# Reshaping a nanobody surface against Holliday junction resolvase RecU

The target is Holliday junction resolvase RecU from Eubacteriales, and the binder is a nanobody. Residues are numbered sequentially along each chain.

Target sequence: MSNKSTGTAFEREFSQMLSDNGFWAHCLSDNRNGQPFDVIAARNGATYVFDCKDCQGDAFLLSRIEENQHNAMTLWSMTGNKQGLFVVRIQETVIIVPHRMLTIMKENGSKQVRYKELLRCGRTFNQWMEHQNKLDKQVTQCR

Starting nanobody, the first reference: EVQLVESGGGLVQAGGSLRLSCVASGIDVEDYMLAWYRQPPGNERDWVATIGLEYTAYADSVKGRFTVSRDNAKNTLYLQMNSLEPEDTATYYCWDEDLKIWGQGTLVTVSS

Predicted starting complex, target first:
């Protein structure tokens, strides 16, 4: 079974998780091959882009970050937006990892990131939501 | 407003140690992905070390000699630099990966 089919289901699930938490979210998976990222979402004046990776074992292979995805996330960040995010489902846990962190790990010689390492270098969805709520309070107070 | 202020730079002989500090205001350092970069004279800024929630990563050139850490009570990011070499001479910058904010930098000079 292709990652594309599994990823489409996960992309829709993740988009719903965001919507359930007050994000406007749109899943780009309907636009198929070659799209720069899978989900775009917005809340409280900030826009986020996500690429979803559904993993079967206990390791996320860094080769799964395709060149077009890397380039798209890089360009996205250069426009002044918050960096792109990789959403890794592994061991039945959804972990959000910034694009920059994965780039650093790859440049530092890593070929894969195991489940326990992902928990340390990223945020579970709940941790990420808690962090987003803190950022939202900062934006609101600065208005 | 969010600010990062580095300190602790100076002149040190090769083989010596320094600890750099980056005091943050407007955020809690425990909740942010933070990094150290350095800019050697006449060169581009190079990544040195990153601290996420529980994860630390280091450039190969400093691995085993440098340690990144934070003190949540002082809201401060640290870079402990041991076994310093002249090649470590640079202006060191604190960086917030989430907010894309730089500090002003602190100069480290390692003499032979």
């Amino acid at each position: 079974m292709s990652n594309k089919s599994t990823g489409t289901a996960f992309e829709r699930e993740f988009s719903q998780m965001l919507s359930d938490n007050g994000f406007w979210a749109h899943c780009l998976s309907d636009n198929r091959n070659g799209q720069p990222f899978d989900v775009i979402a917005a809340r409280n004046g900030a826009t986020y882009v996500f690429d979803c990776k559904d993993c079967q074992g206990d390791a996320f292979l860094l080769s799964r970050i395709e060149e077009n995805q890397h380039n798209a996330m890089t360009l996205w960040s250069m426009t002044g937006n918050k960096q792109g995010l990789f959403v890794v489902r592994i061991q039945e846990t959804v972990i959000i990892v910034p694009h920059r962190m994965l780039t650093i790990m790859k440049e530092n010689g890593s070929k894969q990131v195991r489940y326990k390492e992902l928990l340390r270098c990223g945020r579970t969805f709940n941790q990420w939501m808690e962090h987003q709520n803190k950022l939202d309070k900062q934006v609101t107070q600065c208005r | 407003e969010v600010q990062l202020v580095e300190s602790g730079g100076g002149l040190v002989q090769a083989g010596g140690s320094l600890r750099l500090s980056c005091v943050a205001s407007g955020i809690d350092v425990e909740d942010y992905m933070l990094a150290w970069y350095r800019q050697p004279p006449g060169n581009e800024r190079d990544w040195v070390a990153t601290i996420g929630l529980e994860y630390t990563a280091y450039a190969d050139s400093v691995k085993g000699r440098f340690t990144v850490s934070r003190d949540n009570a002082k809201n401060t990011l640290y870079l402990q630099m041991n076994s310093l070499e002249p090649e470590d001479t640079a202006t060191y910058y604190c960086w917030d990966e989430d907010l894309k904010i730089w500090g002003q930098g602190t100069l480290v000079t390692v003499s032979s």

All structures here are computed models, and each design's binding is judged from how its modelled interface scores; nothing was measured.

## Three loops at the interface

The first design carries Ile27Val/Tyr32Lys/Glu54Leu/Leu99Pro, and its predicted binding is unchanged, so the starting nanobody stays the reference. In CDR1, Tyr32 lies against the target's His131 and Leu135 and hydrogen-bonds to its Gln138; Lys32 makes none of these contacts. In CDR2, Leu54 keeps the backbone hydrogen bonds to the target's Arg120. Val27 and Pro99 lose only faint contacts. Elsewhere, binder Glu97 gains a hydrogen bond to target Ser77, and Asp98 meets Lys82, which may offset the loss at position 32.

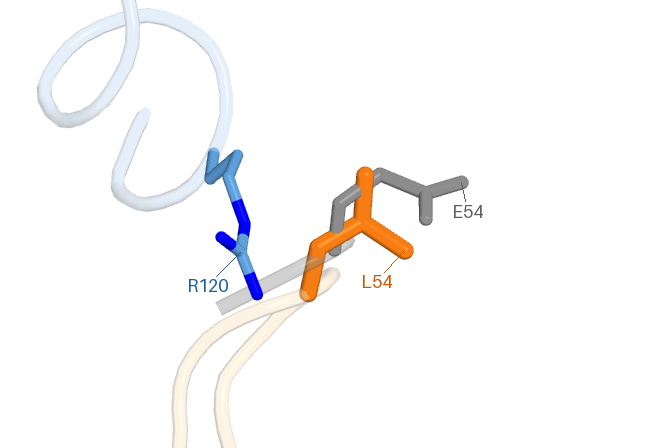
Glu54Leu beside the target's Arg120, with the old side chain in gray, the new one in orange and the target in blue. These views use one predicted model apiece and draw its polar contacts as dashes; only those that persist from model to model count as bonds in the text.

## CDR2 and the neighboring CDR1

Tyr58Ser, near the end of CDR2, gives a better predicted binder and becomes the reference. Both side chains only graze the target's Asn108, so the contacts at this position do not explain the gain. Farther off, binder Asp28 forms a salt bridge with target Lys134, and Leu53 now reaches Gly122.

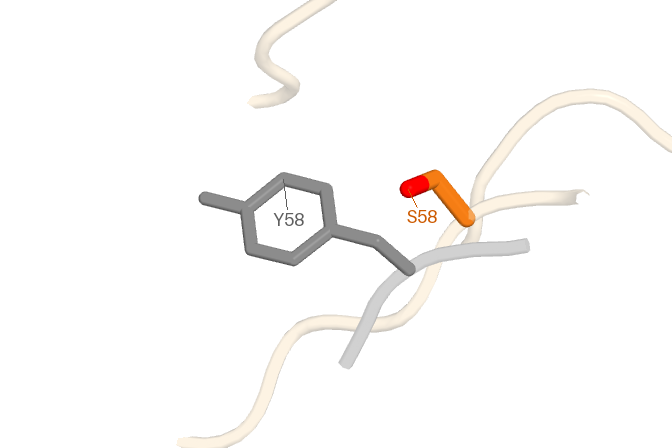
Tyr58Ser, with no target residue close enough to be drawn.

Gly52His, in the middle of CDR2, ranks much higher than the reference and replaces it. Glycine has no side chain and only skims the target's Met101, whereas His52 rests against both Pro98 and Met101. Around it, binder Asp31 gains a hydrogen bond to target Gln138, Leu53 touches Cys121, and Glu54 forms a salt bridge with Arg120. The likely reason is that the aromatic ring supplies contact surface that glycine lacks.

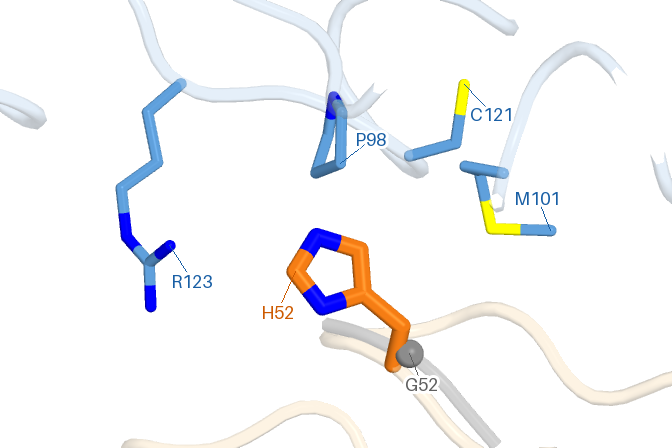
Gly52His near the target's Pro98, Met101, Cys121 and Arg123.

Asp31His/His52Val/Glu54Trp/Tyr55Phe is a far poorer predicted binder, and the reference stands. The model settles on no reliable placement, so the new contacts cannot be read. In the reference, Asp31 forms a salt bridge with target Lys134, His52 covers Pro98 and Met101, Glu54 pairs with Arg120, and Tyr55 touches Met101, Met105 and Cys121. Losing the acids that face Lys134 and Arg120 may contribute, but the four mutations cannot be separated.

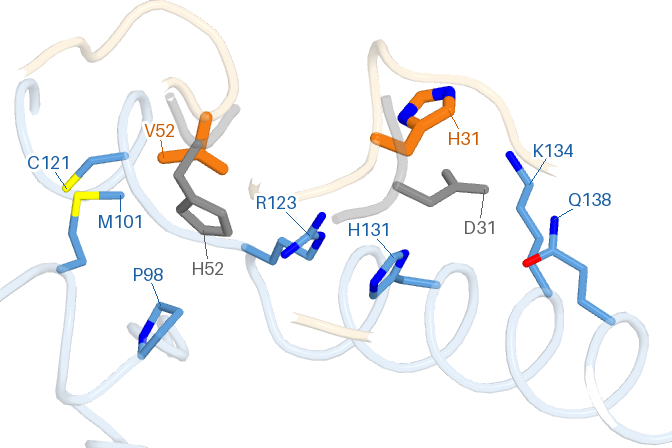
Asp31His and His52Val near the target's Pro98, Met101, Cys121, Arg123, His131, Lys134 and Gln138.

With Leu53Glu, predicted binding is reduced, and the reference is kept. Leu53 touches the target's Cys121, Gly122 and Arg123. Glu53 forms a salt bridge with Arg123 but leaves Gly122, while neighboring Glu54 loses its salt bridge with target Arg120. Tyr55 also comes to touch Glu117. One charge pair seems to be traded for another, at the expense of a nonpolar side chain.

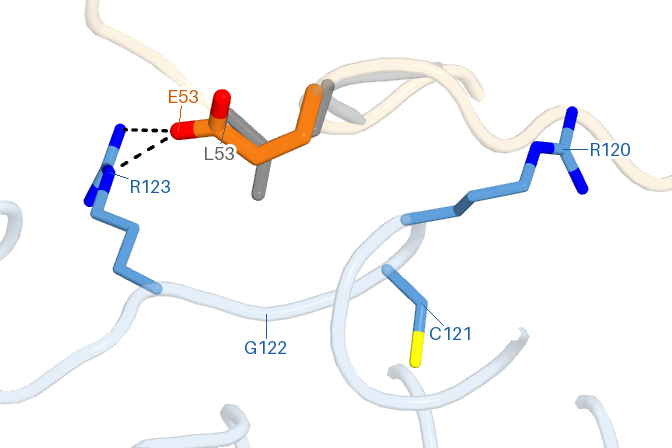
Leu53Glu beside the target's Arg120, Cys121, Gly122 and Arg123.

## CDR1, with CDR2 and CDR3 alongside

Asp31Glu/Tyr32His/Thr50Val/Glu54Leu ranks lower than the reference, which remains in place. Glu31 keeps the salt bridge with target Lys134 but gives up the hydrogen bond to Gln138 and the contacts with His131 and Leu135. His32 still hydrogen-bonds to Gln138, and Val50 still touches Ile104. Leu54 retains its backbone bonds to Arg120 but not the salt bridge. Binder Glu30 also loses its salt bridge with Lys134. Fewer charge pairs probably hurt, though no single mutation can be blamed.

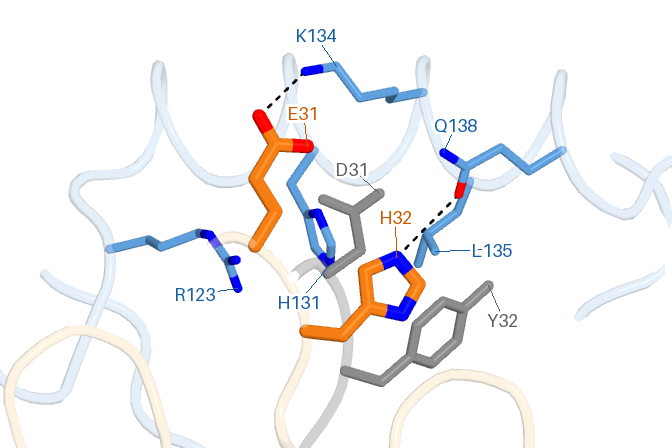
Asp31Glu and Tyr32His near the target's Arg123, His131, Lys134, Leu135 and Gln138.

Asp31Leu/Leu53Met/Glu54Tyr/Glu97Asn is also a poorer predicted binder, so the reference does not change. Leu31 still touches the target's His131, Lys134 and Leu135, but without the salt bridge to Lys134 or the hydrogen bond to Gln138. Met53 leaves Cys121. Tyr54 keeps the backbone pairing with Arg120 and loses the salt bridge, while Asn97 merely brushes Gln83 and Arg100. Neutral side chains cannot pair with the target's basic residues as acids do, which plausibly costs binding here.

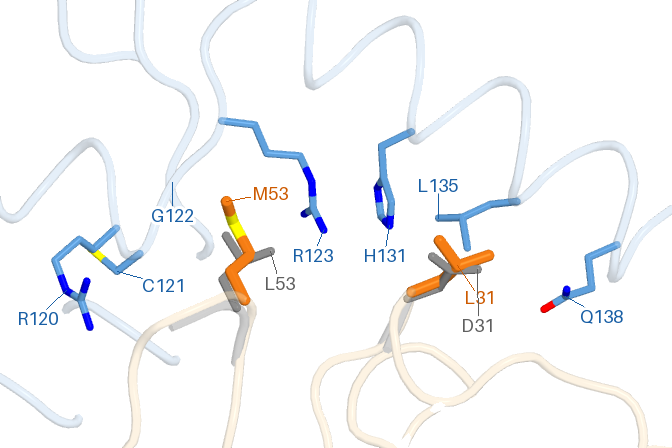
Asp31Leu and Leu53Met near the target's Arg120, Cys121, Gly122, Arg123, His131, Leu135 and Gln138.

Gly26Tyr, at the start of CDR1, leaves predicted binding unchanged, and the reference stays. Gly26 has no lasting contact with the target; Tyr26 finds only a light one, with Cys142. The large side chain probably has little target surface within reach.

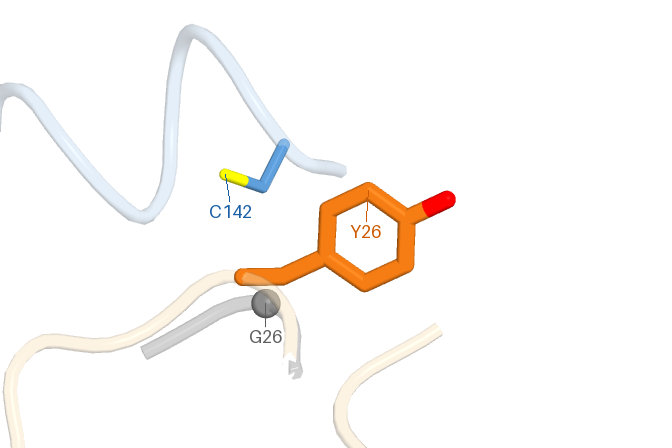
Gly26Tyr near the target's Cys142.

Glu97Gln, in CDR3, ranks level with the reference and is not adopted on its own. Either side chain lies against the target's Arg100, and binder Lys100 gains a hydrogen bond to the backbone of target Asn81. Glu97 makes no salt bridge in this reference, which may be why removing its charge costs so little.

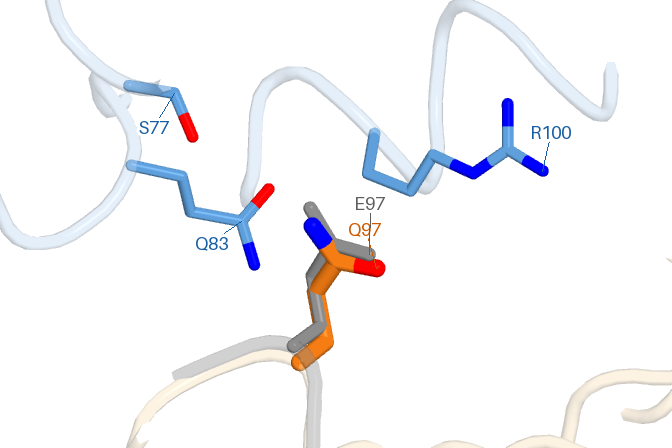
Glu97Gln near the target's Ser77, Gln83 and Arg100.

## CDR2 over Met101 and Ile104

Asp28Glu/Tyr55Met/Ala57Leu/Glu97Gln is a better predicted binder, and all four mutations enter the new reference. Glu28 keeps the salt bridge with target Lys134 but not the hydrogen bond to Gln138. Met55 still touches Met101, Met105 and Cys121, and adds Glu117 and Arg120. Ala57 only skims Ile104 and Asn108, while Leu57 sits firmly against Met101 and Ile104. Gln97 stays on Arg100. Broader nonpolar contact from positions 55 and 57 is a reasonable explanation, but their shares are not isolated.

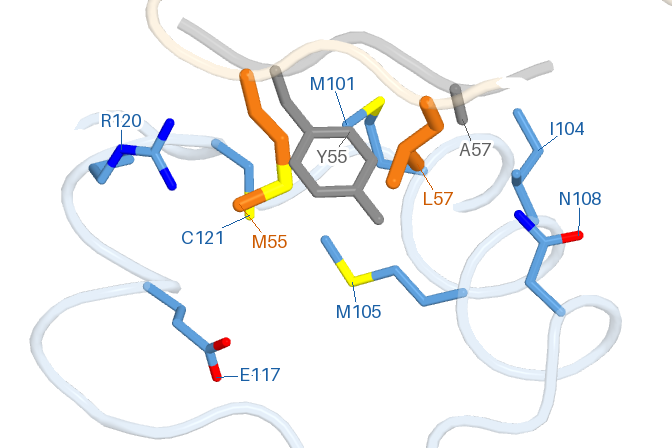
Tyr55Met and Ala57Leu near the target's Met101, Ile104, Met105, Asn108, Glu117, Arg120 and Cys121.

For Gly26Arg, predicted binding is unchanged, and the reference holds. The faint touch between Gly26 and the target's Cys142 disappears, Arg26 finds no steady partner, and binder Thr50 drops its contact with Ile104. As with Tyr26, a long side chain here seems to gain little from the target.

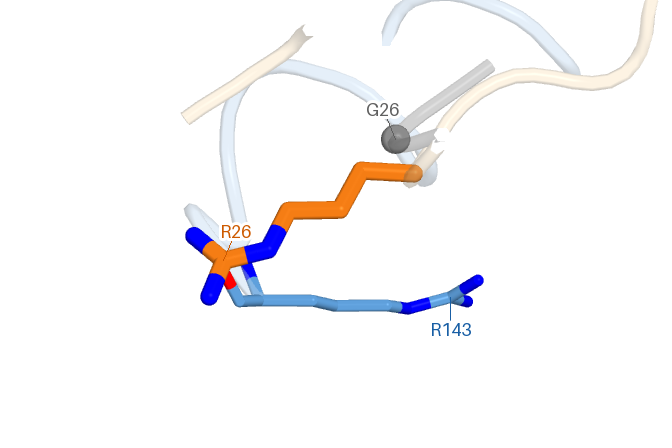
Gly26Arg near the target's Arg143.

Tyr32Arg/Leu53Gly/Leu57Ile/Asp98Asn ranks lower, leaving the reference as it was. The whole binder shifts on the target. Arg32 loses Leu135 and Gln138, Gly53 only grazes Arg123, and Asn98 loses the hydrogen bond to Gln83. Ile57, by contrast, keeps Met101 and Ile104 and adds Met105 and Cys121. Binder Glu28 and Glu30 both lose their salt bridges with Lys134, although Glu54 gains one with Arg123. The losses probably outweigh the gains, but the shift hides which mutation matters most.

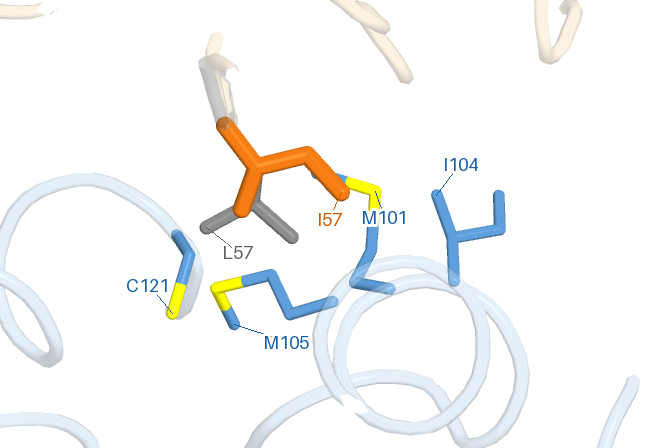
Leu57Ile near the target's Met101, Ile104, Met105 and Cys121, with the old binder laid onto the new pose.

Glu28Ser/Tyr32Phe/Glu54Pro/Leu57Val gives reduced predicted binding, and the reference is retained. Ser28 has no salt bridge with target Lys134. Phe32 keeps Leu135 but, lacking tyrosine's hydroxyl, not the hydrogen bond to Gln138. Pro54 still touches Arg120 but loses both backbone hydrogen bonds. Val57 holds on to Met101 and Ile104. The lost polar contacts are the likeliest cause, taken together.

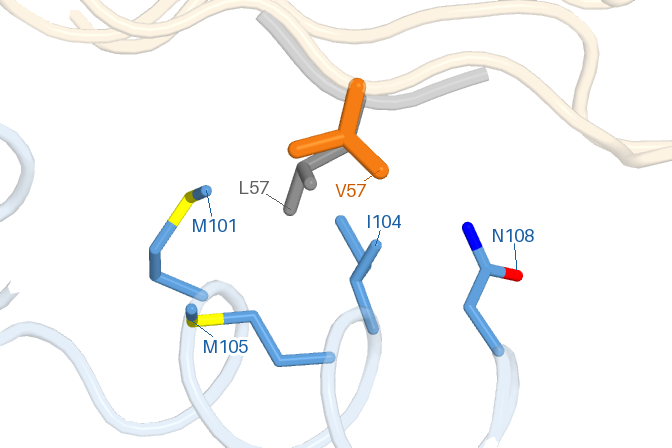
Leu57Val near the target's Met101, Ile104, Met105 and Asn108.

Gly26Asp/Leu53Gln/Leu57Gly/Ser58Ala is a far poorer predicted binder and is set aside. Gln53 gains hydrogen bonds to the target's Arg123 and to the backbone of Arg120 and Gly122, yet leaves Cys121. Gly57 is reduced to faint touches on Ile104 and Asn108, and Ala58 lacks the backbone hydrogen bond that Ser58 makes to Asn108. Asp26 only brushes Gln138. Removing the nonpolar side chain at position 57 may weigh heavily, but the design does not isolate it.

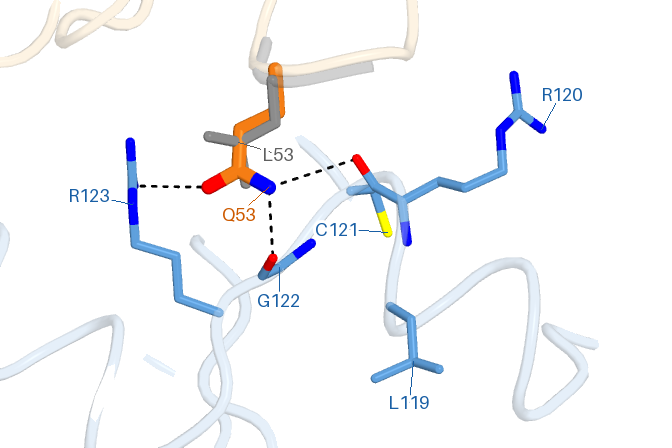
Leu53Gln near the target's Leu119, Arg120, Cys121, Gly122 and Arg123.

## CDR1 and the center of the interface

Glu30Tyr, in CDR1, leaves predicted binding unchanged, so the reference stays. Glu30's salt bridge with target Lys134 gives way to a light touch on Arg123. Binder Glu28 and Asp31 still pair with Lys134, which may make the third acid dispensable.

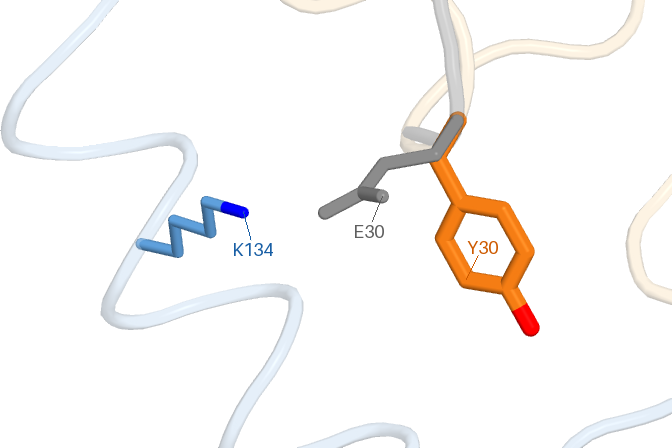
Glu30Tyr near the target's Lys134.

Met33Gln, at the end of CDR1, ranks about level with the reference, which is kept. Met33 touches the target's Pro98, Arg100 and Met101; Gln33 keeps only Met101. Elsewhere, Met55 gains backbone pairing with Arg120, and Lys100 a hydrogen bond to the backbone of Ser77. These may compensate.

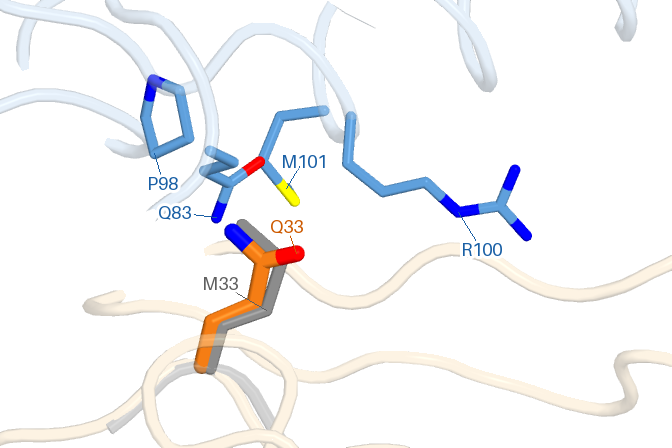
Met33Gln near the target's Gln83, Pro98, Arg100 and Met101.

His52Tyr likewise gives no change in predicted binding, and the reference remains. Tyr52 keeps the contacts with target Pro98, Met101 and Cys121 and adds a hydrogen bond to Arg123, while binder Thr50 leaves Ile104. Both side chains are aromatic, which probably lets them cover the same surface.

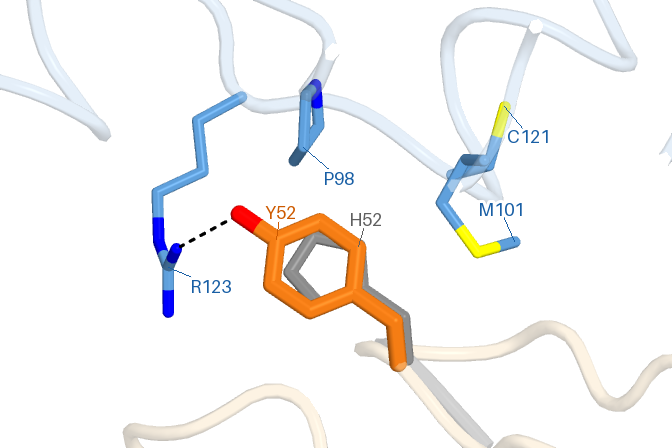
His52Tyr near the target's Pro98, Met101, Cys121 and Arg123.

Met33Trp ranks much lower, and the reference is unchanged. Trp33 touches the target's Gln83 and Pro98 but leaves Arg100 and Met101. Binder Glu28 and Glu30 lose their salt bridges with Lys134, and Asp31's backbone hydrogen bond moves from His131 to Arg123. Tryptophan's bulk probably disturbs how CDR1 sits.

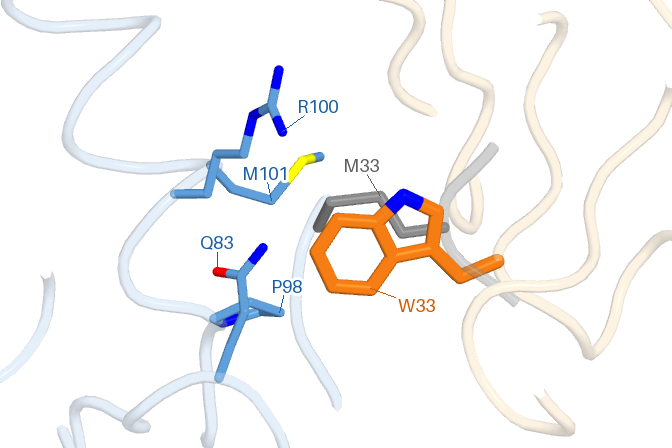
Met33Trp near the target's Gln83, Pro98, Arg100 and Met101.

## The best design

The best design overall is the last reference, which combines Asp28Glu, Gly52His, Tyr55Met, Ala57Leu, Tyr58Ser and Glu97Gln. It is a much better predicted binder than the starting nanobody.

Final sequence: EVQLVESGGGLVQAGGSLRLSCVASGIEVEDYMLAWYRQPPGNERDWVATIHLEMTLSADSVKGRFTVSRDNAKNTLYLQMNSLEPEDTATYYCWDQDLKIWGQGTLVTVSS

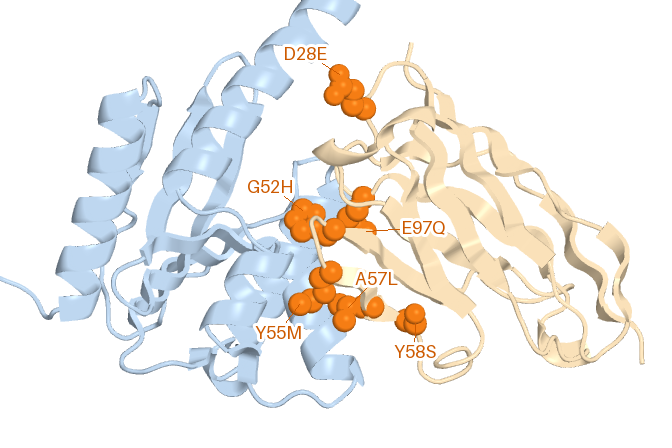
The whole final complex, with the target in pale blue, the binder in pale orange and the side chains that differ from the start as orange spheres.

## What this target wants from a binder

The predictions favor a CDR2 that covers the target's Pro98, Met101, Ile104 and Cys121. Position 52 carries the clearest lesson: an aromatic side chain, His or Tyr, does far better than glycine. Nonpolar side chains suit positions 55 and 57, with Met and Leu the best found, although they arrived together. Leucine is favored at 53, where Glu alone is worse and Met, Gly and Gln appear only in poorer combinations.

Around these, charge and backbone contacts matter. Acids at 28 and 31 match the target's Lys134, and no design that replaces Asp31 improves, though none tests it alone. At 54, the backbone bonds to Arg120 survive several side chains but not proline, which is best avoided. Tyr32 offers both nonpolar contact and a hydrogen bond, but its value is never isolated.

Position 33 accepts Met or Gln but not Trp. Serine is preferred to tyrosine at 58, for reasons the contacts do not show. Positions 26 and 30 tolerate the single changes tried, as does 97 with Gln, so they offer room to vary more than a route to stronger predicted binding.